# A nanobody against the NADP-binding domain of a 6-phosphogluconate dehydrogenase family protein

The starting design is a 126-residue nanobody that sets all three CDR loops against a largely hydrophobic patch of helix, loop and strand. Its target is a 6-phosphogluconate dehydrogenase NADP-binding domain-containing protein from Pseudomonadota, possibly just one domain of it.

Target: MPRVAFIGLGRMGHGMAGRYLDAGFTVTLWNRSKAKAEDLIARGATWATSPEDAAIDADAVVTMVADDGASRAVWLGPKGAAKTAKAGTIAIECSTVSYDHVREMGRELNARGLIYVDCP

Starting design: QVQLQESGGGLVQAGGSLRLSCAASGGTRSIFAMAWFRQAPGKAREFAAGIRSVGGKTDYEDSVKGRFTISRDNAKNTMYLQMNSLKPEDTAVYYCAAKGLWNIDDDRNEDLYDYWGKGTQVTVSS

Modelled complex:
Amino acid sequence: MPRVAFIGLGRMGHGMAGRYLDAGFTVTLWNRSKAKAEDLIARGATWATSPEDAAIDADAVVTMVADDGASRAVWLGPKGAAKTAKAGTIAIECSTVSYDHVREMGRELNARGLIYVDCP
Amino acid sequence: QVQLQESGGGLVQAGGSLRLSCAASGGTRSIFAMAWFRQAPGKAREFAAGIRSVGGKTDYEDSVKGRFTISRDNAKNTMYLQMNSLKPEDTAVYYCAAKGLWNIDDDRNEDLYDYWGKGTQVTVSS
């Protein structure tokens, strides 16, 4: 069963995480505020303490956060998902971020062996 | 990147059977769903059948339901379409398509499929 780490549970992120549950993924959640995750946890999602923790054994890591800075922090920060995501993990950026950010993150995450995708 | 290669097309009489294959290679871990789309002469390409890698859920367009069976061999990364009770209106180019883990909805929407084979001709004679 594929495992997805879903990082960022704003209005759109919460809805998208629910769609991964409906599609049959094992979903691990991280958000700055746990309260937004409680109904998804009741539906079978697992809570993680950090993006780094969420990425353990994930087949894909999906981010839906507010901006370039938040995106960089959840990927490459001190507790970022890139620290634990294994080579071959699909890194899916669904955040509203700048073109320059996407290009930079792709370069850095691909160098770590991740497969970076900008979410359509 | 994912690459798709179809095989198994050909000419068959009405009522006959064919089995199409689609071998996937390169980056196959990223695939969420695979599907067969078909394009009859002078018509738009349309969804025929699909299968999800997650849960193995299958979906069929109404005109092929009960006659076509889609399946997948995970060890070979190969999708199959068993086509039975073929009719002249099944005549089309059949395309194998795949979409990634970032497109988990709307499995019939061809615009969400990033990877396509070159197609294989199926011709059903009266």

All structures and binding effects here are predicted, not measured. Numbering runs sequentially along each chain, without an antibody scheme.

From CDR1, Arg29 rests on target Gly88, Ser30 on Ile90, and Phe32 on Ala23 and Phe25. CDR2 lays Val54 against target Pro2, Gly24 and Phe25. In CDR3, Leu101 and Ile104 gather around target Tyr20 and Phe25, Trp102 covers target Ile90, Ile92, Val117 and Pro120, and Asp105 pairs with target Arg19.

## CDR3 and CDR1 along the target helix

The first candidate is Leu101Ala. The binder's leucine leans on target Phe25 and hydrogen-bonds through its backbone to Tyr20. Where this swap is made, predicted affinity falls steeply. No reliable pose emerges. Alanine has the same backbone groups, so the lost hydrophobic bulk is the likely cause.

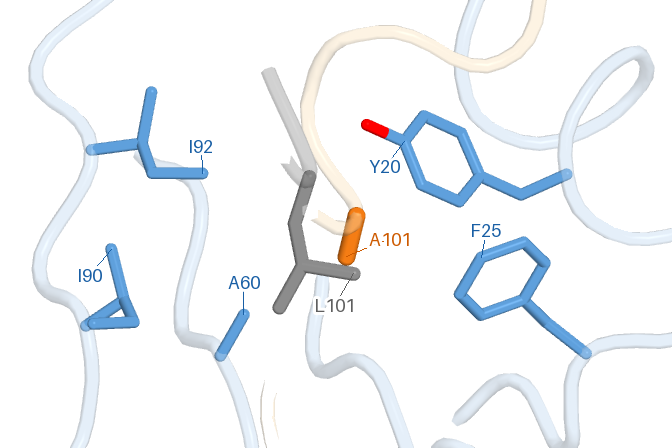
Leu101Ala, with the old side chain in gray, the new one in orange, and target Tyr20, Phe25, Ala60, Ile90 and Ile92 in blue. Here and below, any dashes link polar atoms that lie close in one sampled model; the description keeps to bonds found in a majority of the models.

Asp105Gln replaces the binder's salt bridge partner for target Arg19. This variant is predicted to associate more readily than the starting design, and it becomes the running best. Gln105 lies against Arg19, which suggests that a longer, neutral side chain fits the arginine well enough to outweigh the lost charge pair.

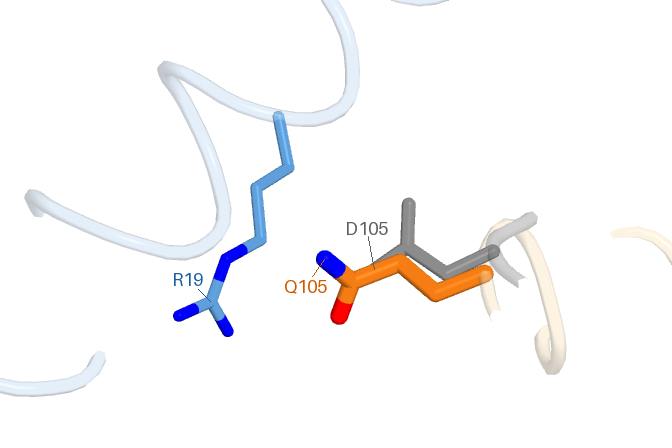
Asp105Gln beside target Arg19.

Phe32Thr removes the CDR1 ring that meets target Ala23 and Phe25. Set against the running best, the variant binds far more weakly in the prediction. Its placement is uncertain, probably because threonine is too short and polar to cover those residues.

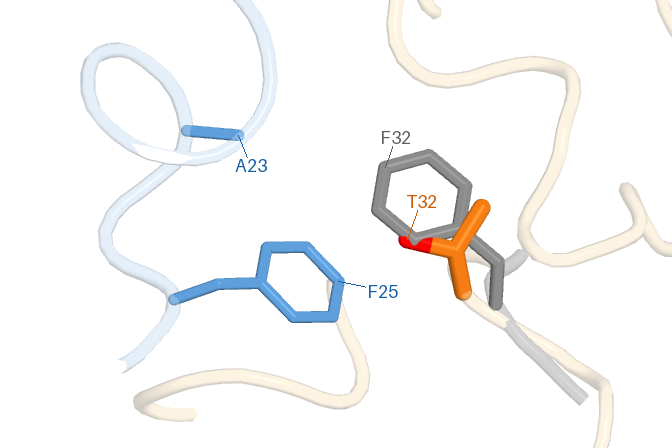
Phe32Thr with target Ala23 and Phe25.

## CDR3 between the helix and the strands

Leu101Lys puts a charge where the leucine meets target Tyr20 and Phe25. Under this swap, interaction is predicted to be strongly disfavoured. The model finds no convincing pose, as one might expect from burying a charge among hydrophobic side chains.

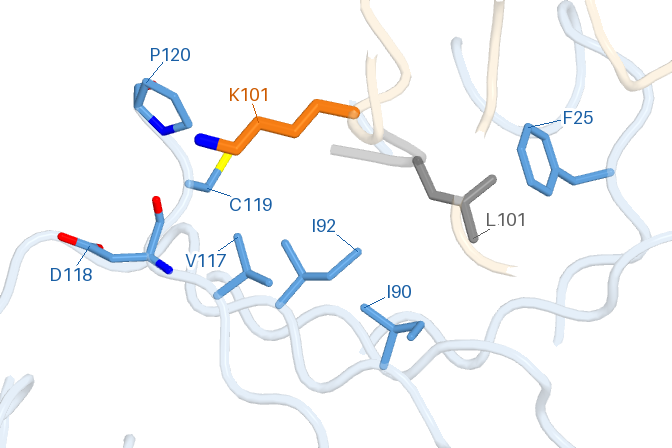
Leu101Lys laid onto the earlier design's pose, with target residues including Phe25, Ile90, Ile92 and Val117.

Trp102Leu shrinks the side chain that, in the running best, spans target Ile90, Ile92 and Val117. With it, the binder is expected to bind much less tightly. No dependable pose remains, so hydrophobicity without the breadth of the indole seems insufficient.

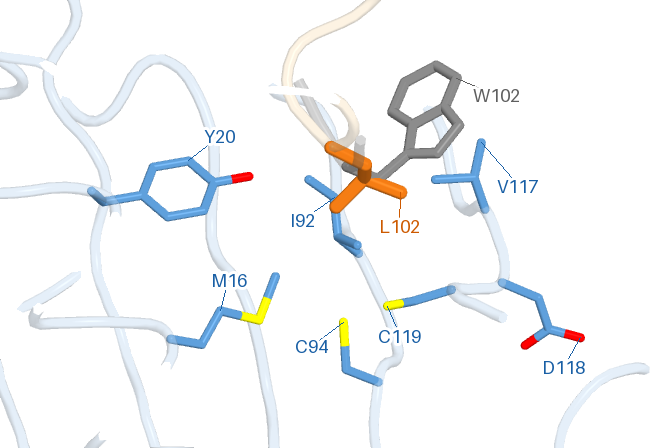
Trp102Leu among target residues including Met16, Tyr20, Ile92 and Val117.

Asn103Ala trims a CDR3 residue with no persistent target contact. When it is made, computed affinity drops sharply. The binder's position becomes uncertain, which direct contacts do not explain. The asparagine may shape the loop between Trp102 and Ile104.

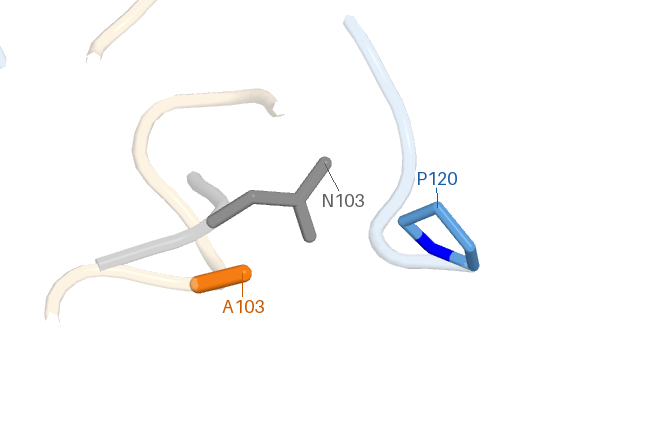
Asn103Ala near target Pro120.

Trp102Phe offers target Ile90, Ile92 and Val117 a single ring in place of the indole. The variant is modelled to associate far less readily than the running best. It has no well-defined pose. Taken with the leucine result, this suggests that tryptophan's size and shape matter beyond aromaticity alone.

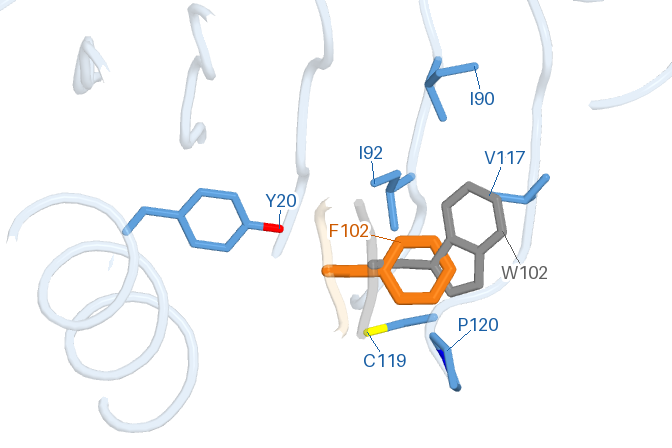
Trp102Phe with target residues including Tyr20, Ile90, Ile92 and Val117.

Leu101Phe exchanges the leucine beside target Tyr20 and Phe25 for an aromatic residue. Compared with the running best, the variant is predicted to bind tighter, and the swap is carried forward with Asp105Gln. Phe101 keeps the backbone hydrogen bond and the Phe25 contact, and also reaches target Pro2. A larger nonpolar side chain apparently fills space that alanine leaves empty and lysine suits poorly.

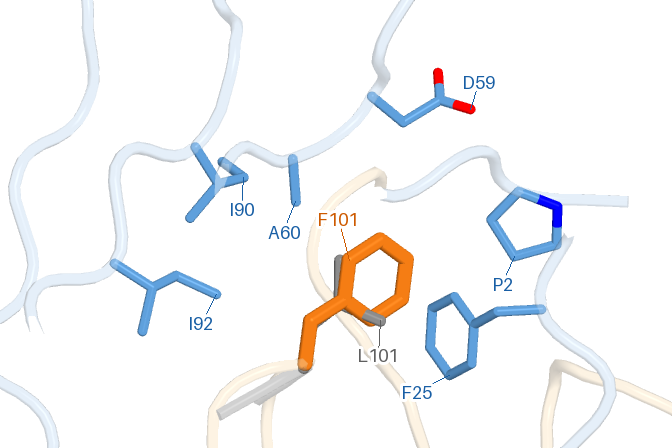
Leu101Phe with target Pro2, Phe25, Asp59, Ala60, Ile90 and Ile92.

## The loops around target Ala23 and Phe25

Phe32Tyr adds a hydroxyl to the binder ring that touches target Ala23 and Phe25. Under this change, modelled binding is heavily disfavoured. Tyr32 touches the same residues, so the contacts give no explanation. The hydroxyl may be crowded or lack a partner.

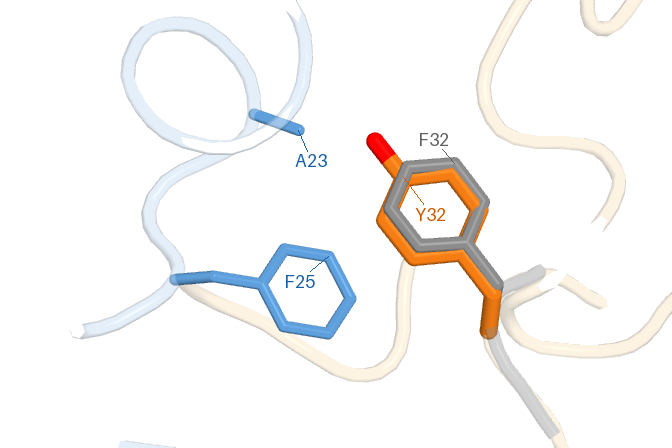
Phe32Tyr beside target Ala23 and Phe25.

Ile104Val takes one carbon from the side chain nestled against target Arg19, Tyr20 and Phe25. With valine, the binder is expected to hold much less tightly. It cannot be placed reliably, which suggests that the site needs isoleucine's full reach.

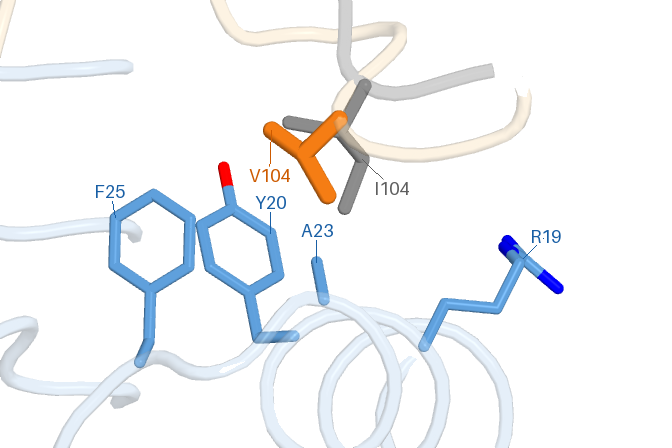
Ile104Val with target Arg19, Tyr20, Ala23 and Phe25.

Arg52Lys changes a CDR2 residue that only grazes target Ala23. Where lysine stands in, predicted affinity plunges. Lys52 makes no lasting target contact. The charge is retained and the lost contact was marginal, so the guanidinium group may instead support the binder's own loops.

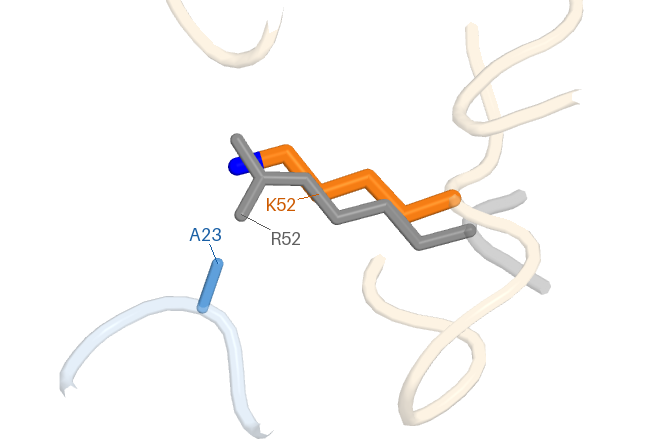
Arg52Lys near target Ala23.

Ile104Leu keeps the volume but moves the branch point of the residue facing target Arg19, Tyr20 and Phe25. This candidate is computed to associate far less readily than the running best. Leu104 keeps the same neighbours, leaving the loss unexplained by contacts. Alongside valine, it suggests that both length and branching matter.

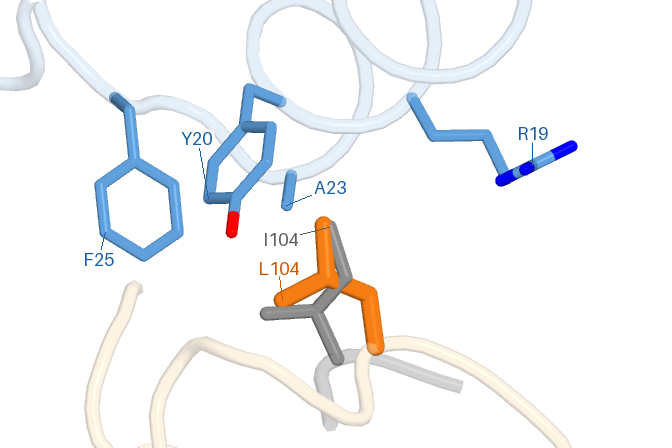
Ile104Leu with target Arg19, Tyr20, Ala23 and Phe25.

Ser53Phe puts a large ring at a CDR2 position that has no consistent contact with the target. Against the running best, the variant binds tighter in the prediction, and the swap joins Leu101Phe/Asp105Gln. Phe53 has no consistent target contact either. Any benefit is presumably indirect, perhaps through steadying the loop that carries Val54.

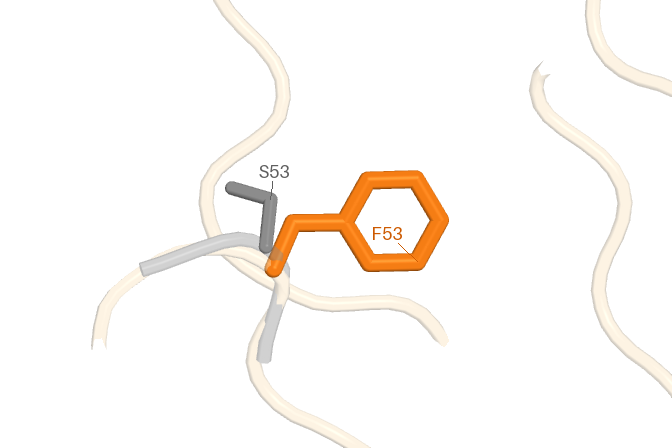
Ser53Phe, with no target residue close enough to be drawn.

Phe32Trp enlarges the ring lying on target Ala23 and Phe25. With tryptophan here, interaction is predicted to be greatly disfavoured. No trustworthy pose results, plausibly because the indole is too bulky for the space.

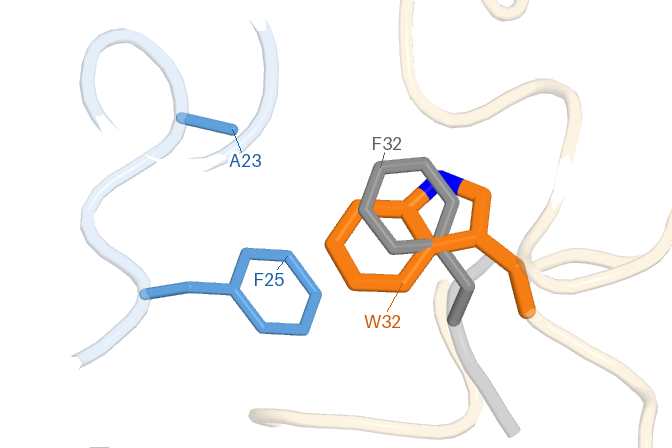
Phe32Trp with target Ala23 and Phe25.

Phe32Leu trades that same ring, which meets target Ala23 and Phe25, for a smaller aliphatic group. The binder is expected to bind far less tightly. Leu32 touches Phe25 but no longer Ala23, and binder Ile104 loses its own contact with Phe25. Phenylalanine may therefore help seat CDR3 as well as CDR1.

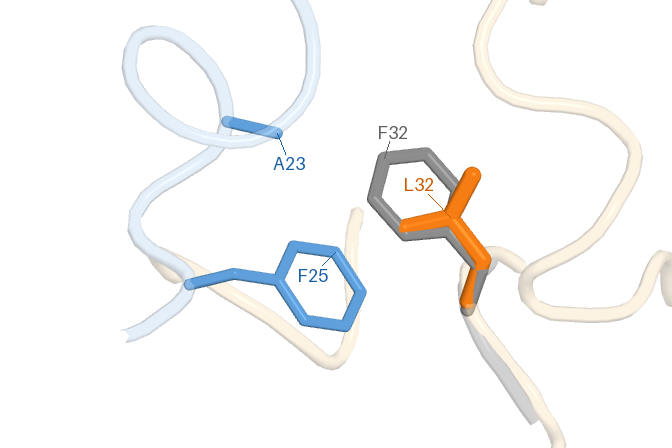
Phe32Leu beside target Ala23 and Phe25.

Arg52Val replaces the arginine that brushes target Ala23 with a short, nonpolar residue. Where this swap is made, modelled affinity falls a long way. Val52 has no stable target contact. As with lysine, the contacts explain little, and a structural role specific to arginine is plausible.

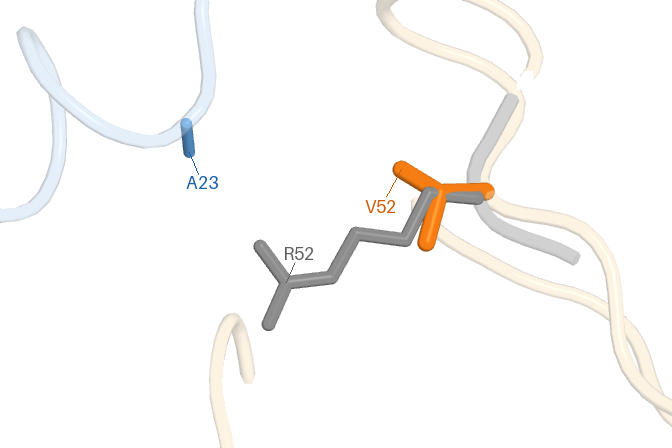
Arg52Val near target Ala23.

## The whole interface

The best design overall is Ser53Phe/Leu101Phe/Asp105Gln. It is predicted to bind far better than the start, with a confidently modelled interface.

Final design: QVQLQESGGGLVQAGGSLRLSCAASGGTRSIFAMAWFRQAPGKAREFAAGIRFVGGKTDYEDSVKGRFTISRDNAKNTMYLQMNSLKPEDTAVYYCAAKGFWNIQDDRNEDLYDYWGKGTQVTVSS

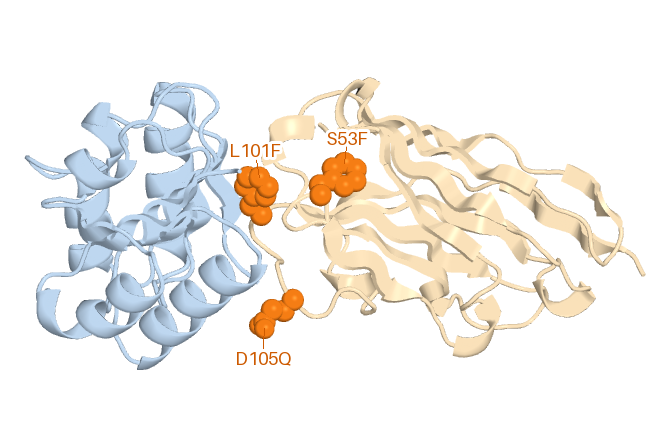
The whole final complex, with the target in pale blue, the binder in pale orange and the side chains that differ from the start as orange spheres.

In this model, binder Gln105 hydrogen-bonds to target Arg19 as well as lying against it. Binder Arg29, though never swapped, now forms a salt bridge with target Asp59.

The predictions favour a binder that fits closely around target Phe25 and covers the neighbouring hydrophobic strands. That means phenylalanine at binder position 32, a large nonpolar residue at 101 (phenylalanine over leucine), tryptophan at 102 and isoleucine at 104. Facing target Arg19, glutamine is preferred to aspartate at 105. In CDR2, Arg52 and Phe53 are favoured despite little or no direct contact. Binder Arg29, Ser30 and Val54 also touch the target, but their alternatives are untested.

The predictions argue against shrinking the hydrophobic core, placing lysine at 101, or trimming Asn103 because it looks idle. Even conservative swaps at 32, 52, 102 and 104 carry large predicted costs, so side-chain shape appears to matter here as much as chemical class.